Biochemist: The target is a ribbon-helix-helix domain-containing protein from Vibrio.

Target sequence: MVGKFIFEKSSSTYIKKSRSVRVLGHTTSISLENKYWEILDEISRKENMSRGMIISKIYQEAIDNDVKINNFSSILRTVCVIYLESNQKKSV

Starting nanobody, numbered sequentially along the chain: QVQLQESGGGLVQAGGSLRLSCAASGRASSIISMGWFRQAPGKEREFVAAVNRIIGSTYYADSVKGRFTISRDNAKNTVFLQMNSLKPEDTAVYYCAGTSLFIRLRSESDVDYWGKGTQVTVSS

Co-folded model of the target and the binder:
């Protein structure tokens, strides 16, 4: 049933969307699959701050830890996975 | 296992400042949120402040907003609580707390690890 979950008419979860986001005073373009945008929106609601602020804080954390940011989209996807893994222990 | 060690407590006059530290050791990288709770004599332990290590977001109890600041040192798995404009009502044992959950740490029920506590006394 993978096709019904992913490739159904209403599903654009795997399709990349580029969004302009203000990060540390600069406008930048970020490309993520729609599923990750949905997860970032969920984090935004739980943290009670805007999606742009969430992204900015993650960017700042990477800089503060001297992480070279070659692919910020990859960092954001990783945060989304950590979020989902962490919360699975409570939802069982 | 994770062990949390507080330091920096003490005696200070009202209006003064203190800085608490909490260092995590052991499997410290598994902790996603760290923070502080406090317990005054004869009262229940209450939330003070917390930080999410992944996104850097911070949260404060209403009674300490504007006076206390939580921060951290990523390299040393340490969190700090800067306490300014201290009041006698801030007198309590302050406990470091940690959880492996990706949440706003505000409830004792979400805490996986507790420190032993450090006394803060604010004299009039």

Every structure and every change in binding here is predicted, not measured.

The first trial makes S100V/I103E/D110Y in the binder's CDR3. The starting design has no reliable pose, so the old residues' contacts are unknown. What happens to binding?

Structural biologist: It likely goes up, making this the running best. E103 lies against the target's K46 and forms a salt bridge, V100 grazes the target's S86 and K89, and Y110 makes no steady contact. The charge pair may help anchor the loop, but no change can take sole credit.

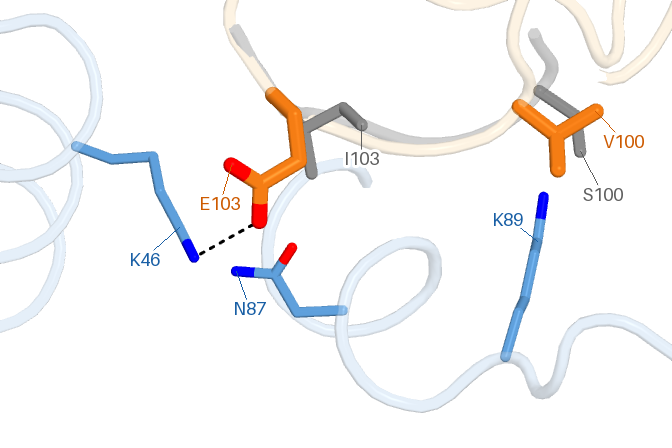
S100V and I103E near the target's K46, N87 and K89, with old side chains gray, new ones orange and target residues blue. Throughout, dashed lines are the polar contacts of just the one model drawn; the text follows the consensus of the predictions, so the two can differ.

Biochemist: F102, also in CDR3, rests on the target's I43, E47 and Y83. Does F102W strengthen the binder's hold?

Structural biologist: Yes, predicted binding is far stronger, and we keep it. Tryptophan still covers the target's I43 and Y83 and adds a hydrogen bond to its E47, although the binder's N74 loses one to the target's E61. The indole probably suits this partly greasy, partly acidic patch by offering both a broad ring and an NH donor.

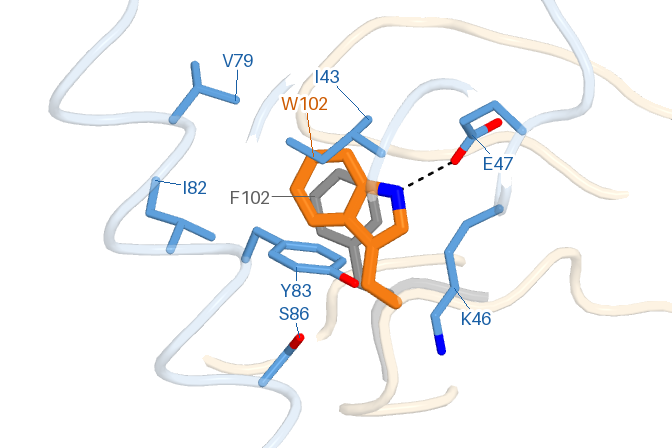
F102W among the target's I43, E47 and Y83.

Biochemist: Its neighbor L101 only brushes the target's S86 and K90. Evaluate the effect of L101P on affinity.

Structural biologist: There is no discernible predicted effect, so the running best stands. Proline settles against the target's K90. Leucine apparently contributes little, and the loop tolerates a stiffer backbone.

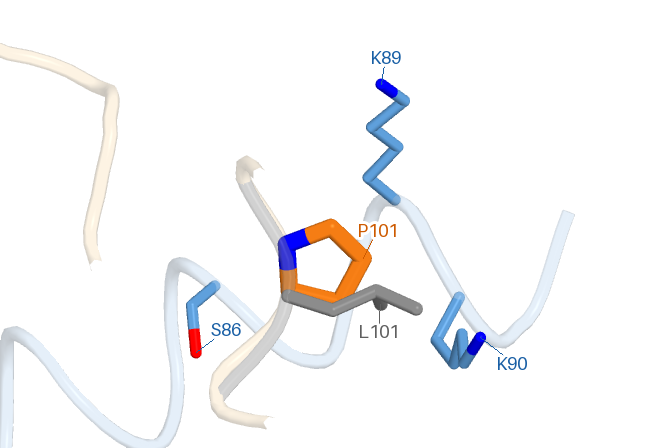
L101P beside the target's S86, K89 and K90.

Biochemist: V100 leans on the target's K89. Briefly: V100E and binding?

Structural biologist: Essentially no predicted effect, and valine stays. Glutamate forms a salt bridge with that lysine, but the attraction may merely offset the lost packing and the cost of shedding water.

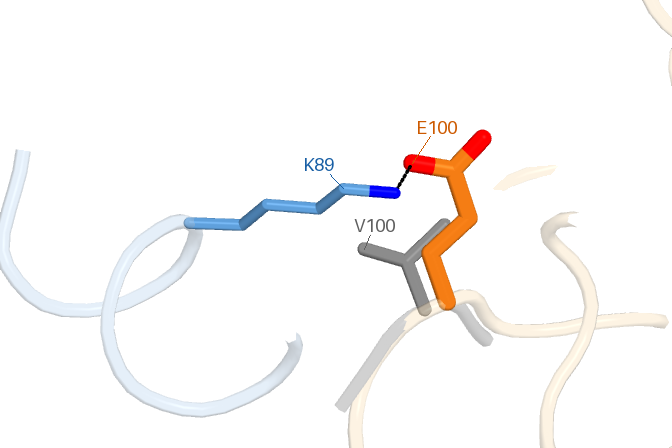
V100E next to the target's K89.

Biochemist: W102 covers the target's I43 and Y83 and hydrogen-bonds to its E47. Does W102I make the binder less effective?

Structural biologist: Yes, much less in the prediction, so it is dropped. No reliable pose remains. Isoleucine is hydrophobic, but presumably lacks the reach and the donor this patch favors.

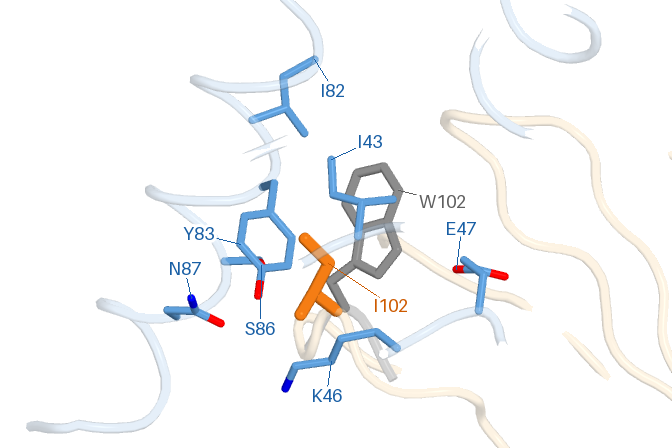
W102I laid onto the earlier pose, near the target's I43, E47 and Y83.

Biochemist: Next is W102F/E103T/Y110D. W102 has those same contacts, E103 pairs with the target's K46, and Y110 has no steady partner. Is binding preserved, improved or reduced?

Structural biologist: Greatly reduced, as modelled, and we keep none of it. F102 retains the target's I43 and Y83 and bonds through backbone to its S86, while T103 merely grazes its E47 and D110 stays free. Elsewhere, the binder's N74 regains the target's E61, and the binder's I32 leaves the target's S86. Losing both the indole hydrogen bond and the salt bridge could explain the drop.

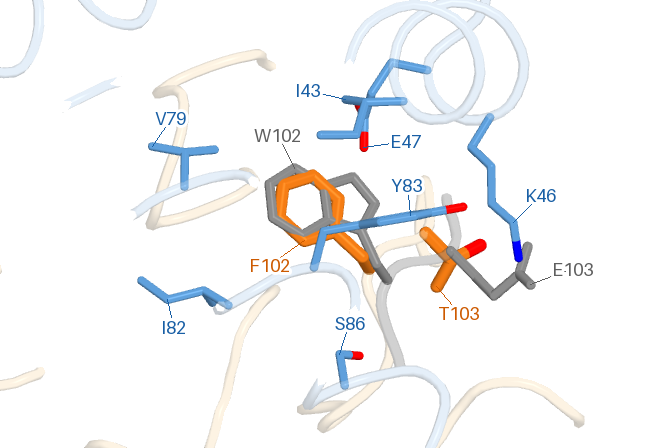
W102F and E103T near the target's I43, K46, E47 and Y83.

Biochemist: In CDR1, S30 grazes the target's K89. In CDR2, I55 sits against the target's E47 and I58, and L101 still brushes its S86 and K90. What happens with S30T/I55N/L101I?

Structural biologist: Binding likely falls sharply, with no dependable pose, so the running best holds. I suspect I55N, which puts a polar amide against a hydrophobic residue, but it isn't tested alone.

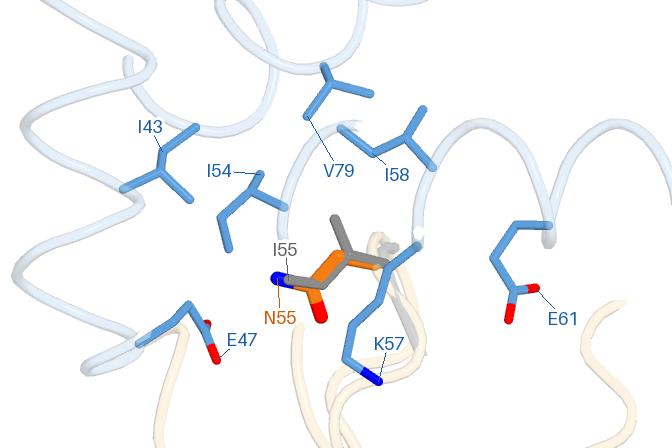
I55N laid onto the earlier pose, near the target's E47, I54 and I58.

Biochemist: Within CDR3, L101 has those light contacts, while R106 and Y110 have no steady ones. Does L101P/R106T/Y110E strengthen binding?

Structural biologist: Yes, the prediction improves, and all three carry forward. P101 skims the target's S86 and N87, and the other two still lack partners. In CDR2, S57 now meets the target's M49, and Y59 bonds to the backbone of the target's E47. L101P alone was neutral, and the changed residues' contacts don't explain the gain. Loop shape or overall charge might.

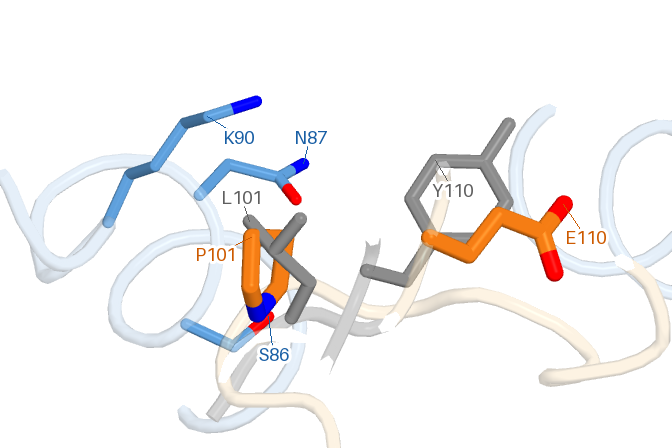
L101P and Y110E, with the target's S86, N87 and K90.

Biochemist: The binder's I54, in CDR2, contacts the target's V79 and I82. I55 rests on the target's E47 and I58, and Y113 in CDR3 grazes its S91. Evaluate I54H/I55V/Y113N.

Structural biologist: Predicted affinity decreases greatly, so we discard it. H54 keeps only the target's I82, V55 touches its E47, I54 and I58, and N113 has no steady contact. The binder's S57 leaves the target's K57, and W102 loses packing on the target's V79 and a backbone bond to its S86. A polar histidine on this greasy surface may unsettle both loops, though the changes aren't separated.

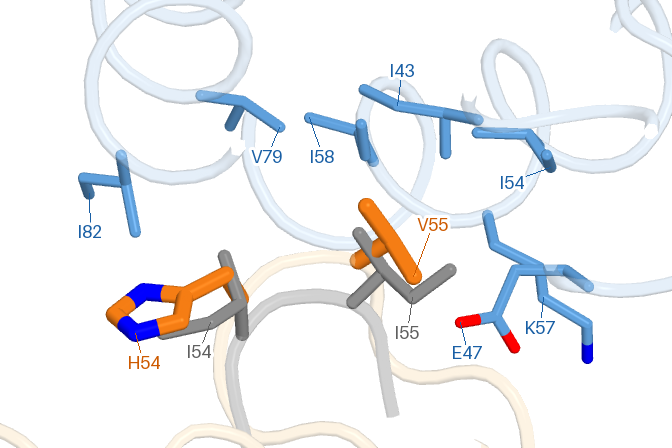
I54H and I55V near the target's I54, I58, V79 and I82.

Biochemist: In the running best, W102 covers the target's I43, V79 and Y83, with a hydrogen bond to its E47 and a backbone one to its S86. Briefly: W102F alone?

Structural biologist: It severely impairs predicted binding, and tryptophan stays. The pose becomes uncertain, suggesting that the other gains can't make up for a smaller ring with no donor.

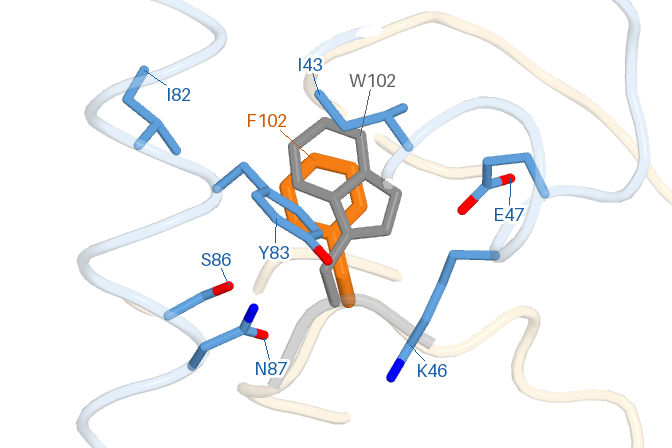
W102F near the target's I43, E47, Y83 and S86.

Biochemist: I32 in CDR1 rests on the target's S86, and Y113 grazes its S91. Y59 lies on the target's M49 and hydrogen-bonds to both side chain and backbone of its E47. Does I32R/Y59W/Y113P make the binder less effective?

Structural biologist: Yes, far less by prediction, so it is set aside. R32 gains a salt bridge to the target's E85, a hydrogen bond to its S86 and packing on its I82. However, W59 only leans on the target's E47, and P113 has no steady partner. The binder's S57, V100 and W102 also lose the target's M49, K89 and V79, respectively. These losses seem to outweigh the new contacts.

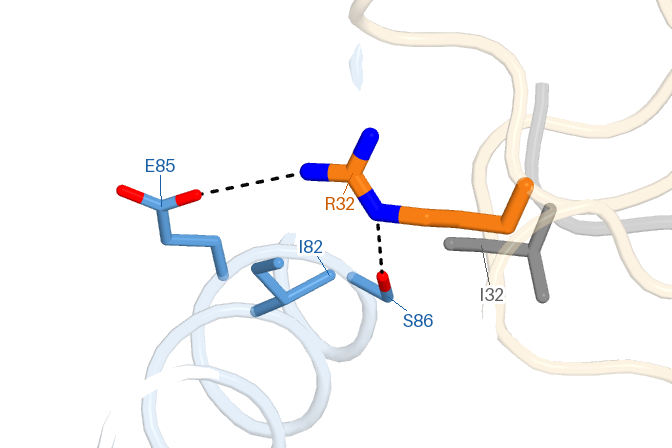
I32R beside the target's I82, E85 and S86.

Biochemist: Now I32Y/S57Y/W102Y. I32 and W102 sit as before, and S57 hydrogen-bonds to the target's E47 while touching its M49 and K57. Is binding preserved, improved or reduced?

Structural biologist: Heavily reduced in the model, with no trustworthy pose, so nothing is kept. Tyrosine may not reproduce the indole's geometry, and a ring replacing serine may crowd the interface. Either could be responsible, as could I32Y.

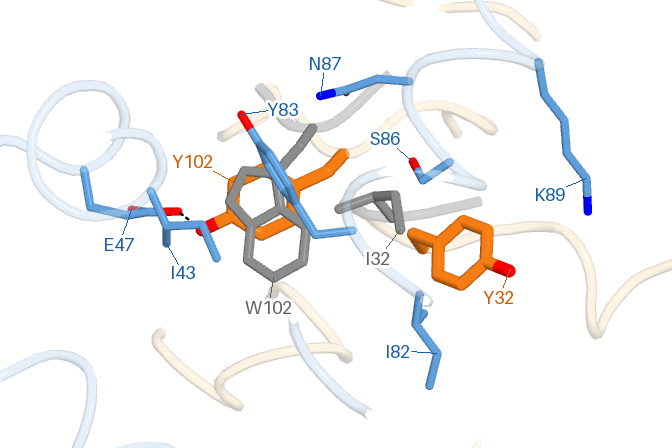
W102Y and I32Y near the target's I43, E47, Y83 and S86.

Biochemist: I55 contacts the target's E47 and I58, S57 its E47, M49 and K57, and D112 in CDR3 its S91. What happens with I55Q/S57W/D112N?

Structural biologist: Binding likely drops steeply, and the running best stands. No pose is reliable. A polar group at 55 and bulk at 57 are plausible causes, though the lost charge at 112 could matter too.

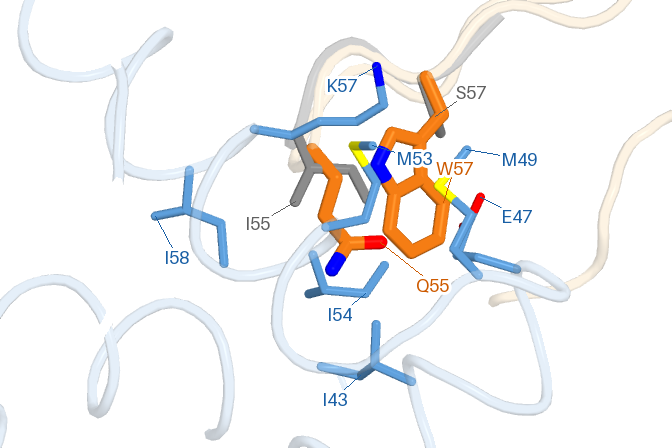
I55Q and S57W laid onto the earlier pose, near the target's E47, M49, K57 and I58.

Biochemist: W102 still spans the target's I43, V79 and Y83 and bonds to its E47 and S86. Does W102L strengthen binding?

Structural biologist: No, predicted binding is much weaker, and we reject it. As with isoleucine, no convincing pose emerges, so hydrophobicity alone seems insufficient.

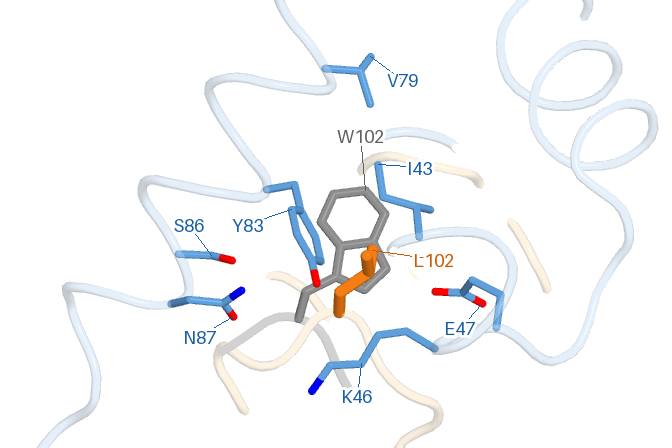
W102L laid onto the earlier pose, near the target's I43, E47, V79 and Y83.

Biochemist: I55 lies against the target's E47 and I58, Y59 engages its E47 and M49, and E103 pairs with its K46. Evaluate I55N/Y59W/E103Y.

Structural biologist: Computed affinity decreases sharply, so these aren't retained. The pose is again uncertain, perhaps because hydrophobic packing, a hydrogen-bonding hydroxyl and a charge pair are all removed together.

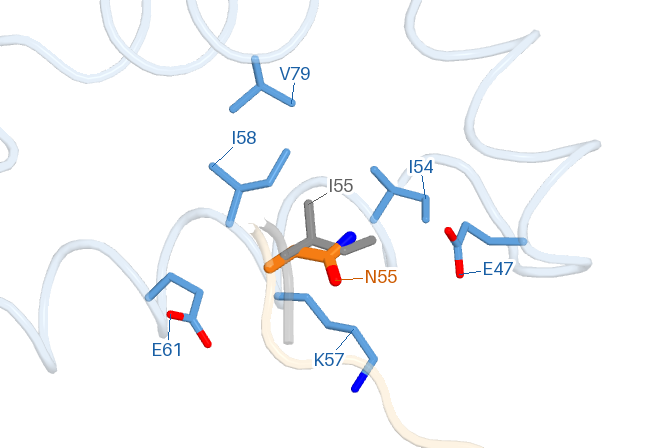
I55N laid onto the earlier pose, near the target's E47, I54 and I58.

Biochemist: Y59 has its hydrogen bonds to the target's E47 and rests on its M49. Briefly: Y59W by itself?

Structural biologist: It impairs predicted binding, and tyrosine stays. Tryptophan leans on the target's E47 but loses the hydrogen bonds and the methionine contact. A larger ring apparently can't replace a well-placed hydroxyl.

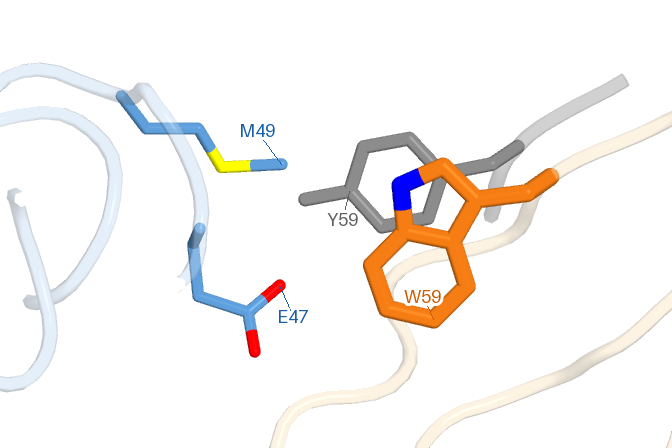
Y59W beside the target's E47 and M49.

Biochemist: Starting from those same tyrosine contacts, does Y59K make the binder less effective?

Structural biologist: Yes, it is predicted to be less effective, and isn't kept. Lysine forms a salt bridge with the target's E47, but the backbone bond and M49 contact disappear, and the binder's W102 leaves the target's V79. Opposite charge seems worth less here than tyrosine's combination of hydroxyl and ring.

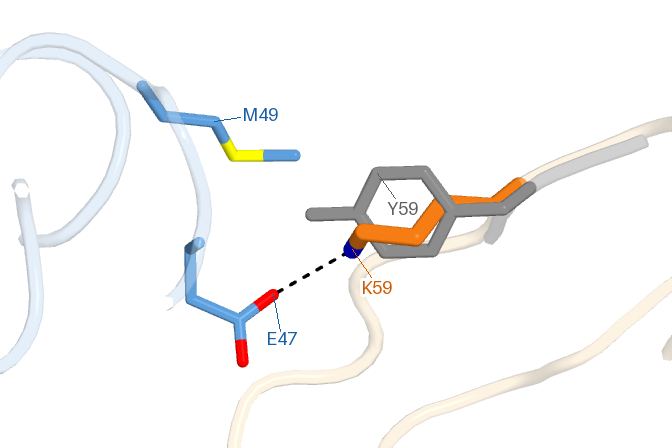
Y59K beside the target's E47 and M49.

Biochemist: Which design is best overall?

Structural biologist: The one from the L101P/R106T/Y110E trial, which differs from the start by S100V/L101P/F102W/I103E/R106T/D110E. It is predicted to bind far better than the starting design, with moderate confidence in the interface.

Final sequence: QVQLQESGGGLVQAGGSLRLSCAASGRASSIISMGWFRQAPGKEREFVAAVNRIIGSTYYADSVKGRFTISRDNAKNTVFLQMNSLKPEDTAVYYCAGTVPWERLTSESEVDYWGKGTQVTVSS

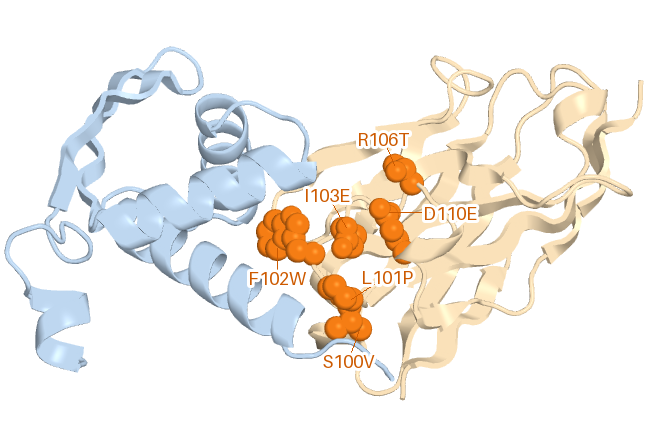
The final complex, with the target pale blue, the binder pale orange and side chains that differ from the start as orange spheres.

Biochemist: What does this target want from a binder?

Structural biologist: Most clearly, the predictions favor tryptophan at binder position 102, covering the target's I43, V79 and Y83 while hydrogen-bonding to its E47. They also favor tyrosine at 59, which joins the binder's N52 and S57 in bonding to that same glutamate.

Less certainly, since these changed only in combinations, they favor hydrophobic residues at 54 and 55 against the target's V79, I82 and I58, a small polar residue at 57, and an acid at 103 facing the target's K46. The binder's framework R72 also pairs with the target's E61, but is never varied. Positions 100 and 101 tolerate some change.

The predictions argue against shrinking 102 or replacing Y59 and, more tentatively, against polar residues at 54 and 55 or bulk at 57. They also caution against trading existing packing and hydrogen bonds for a new salt bridge, which brings no gain at either 59 or 100.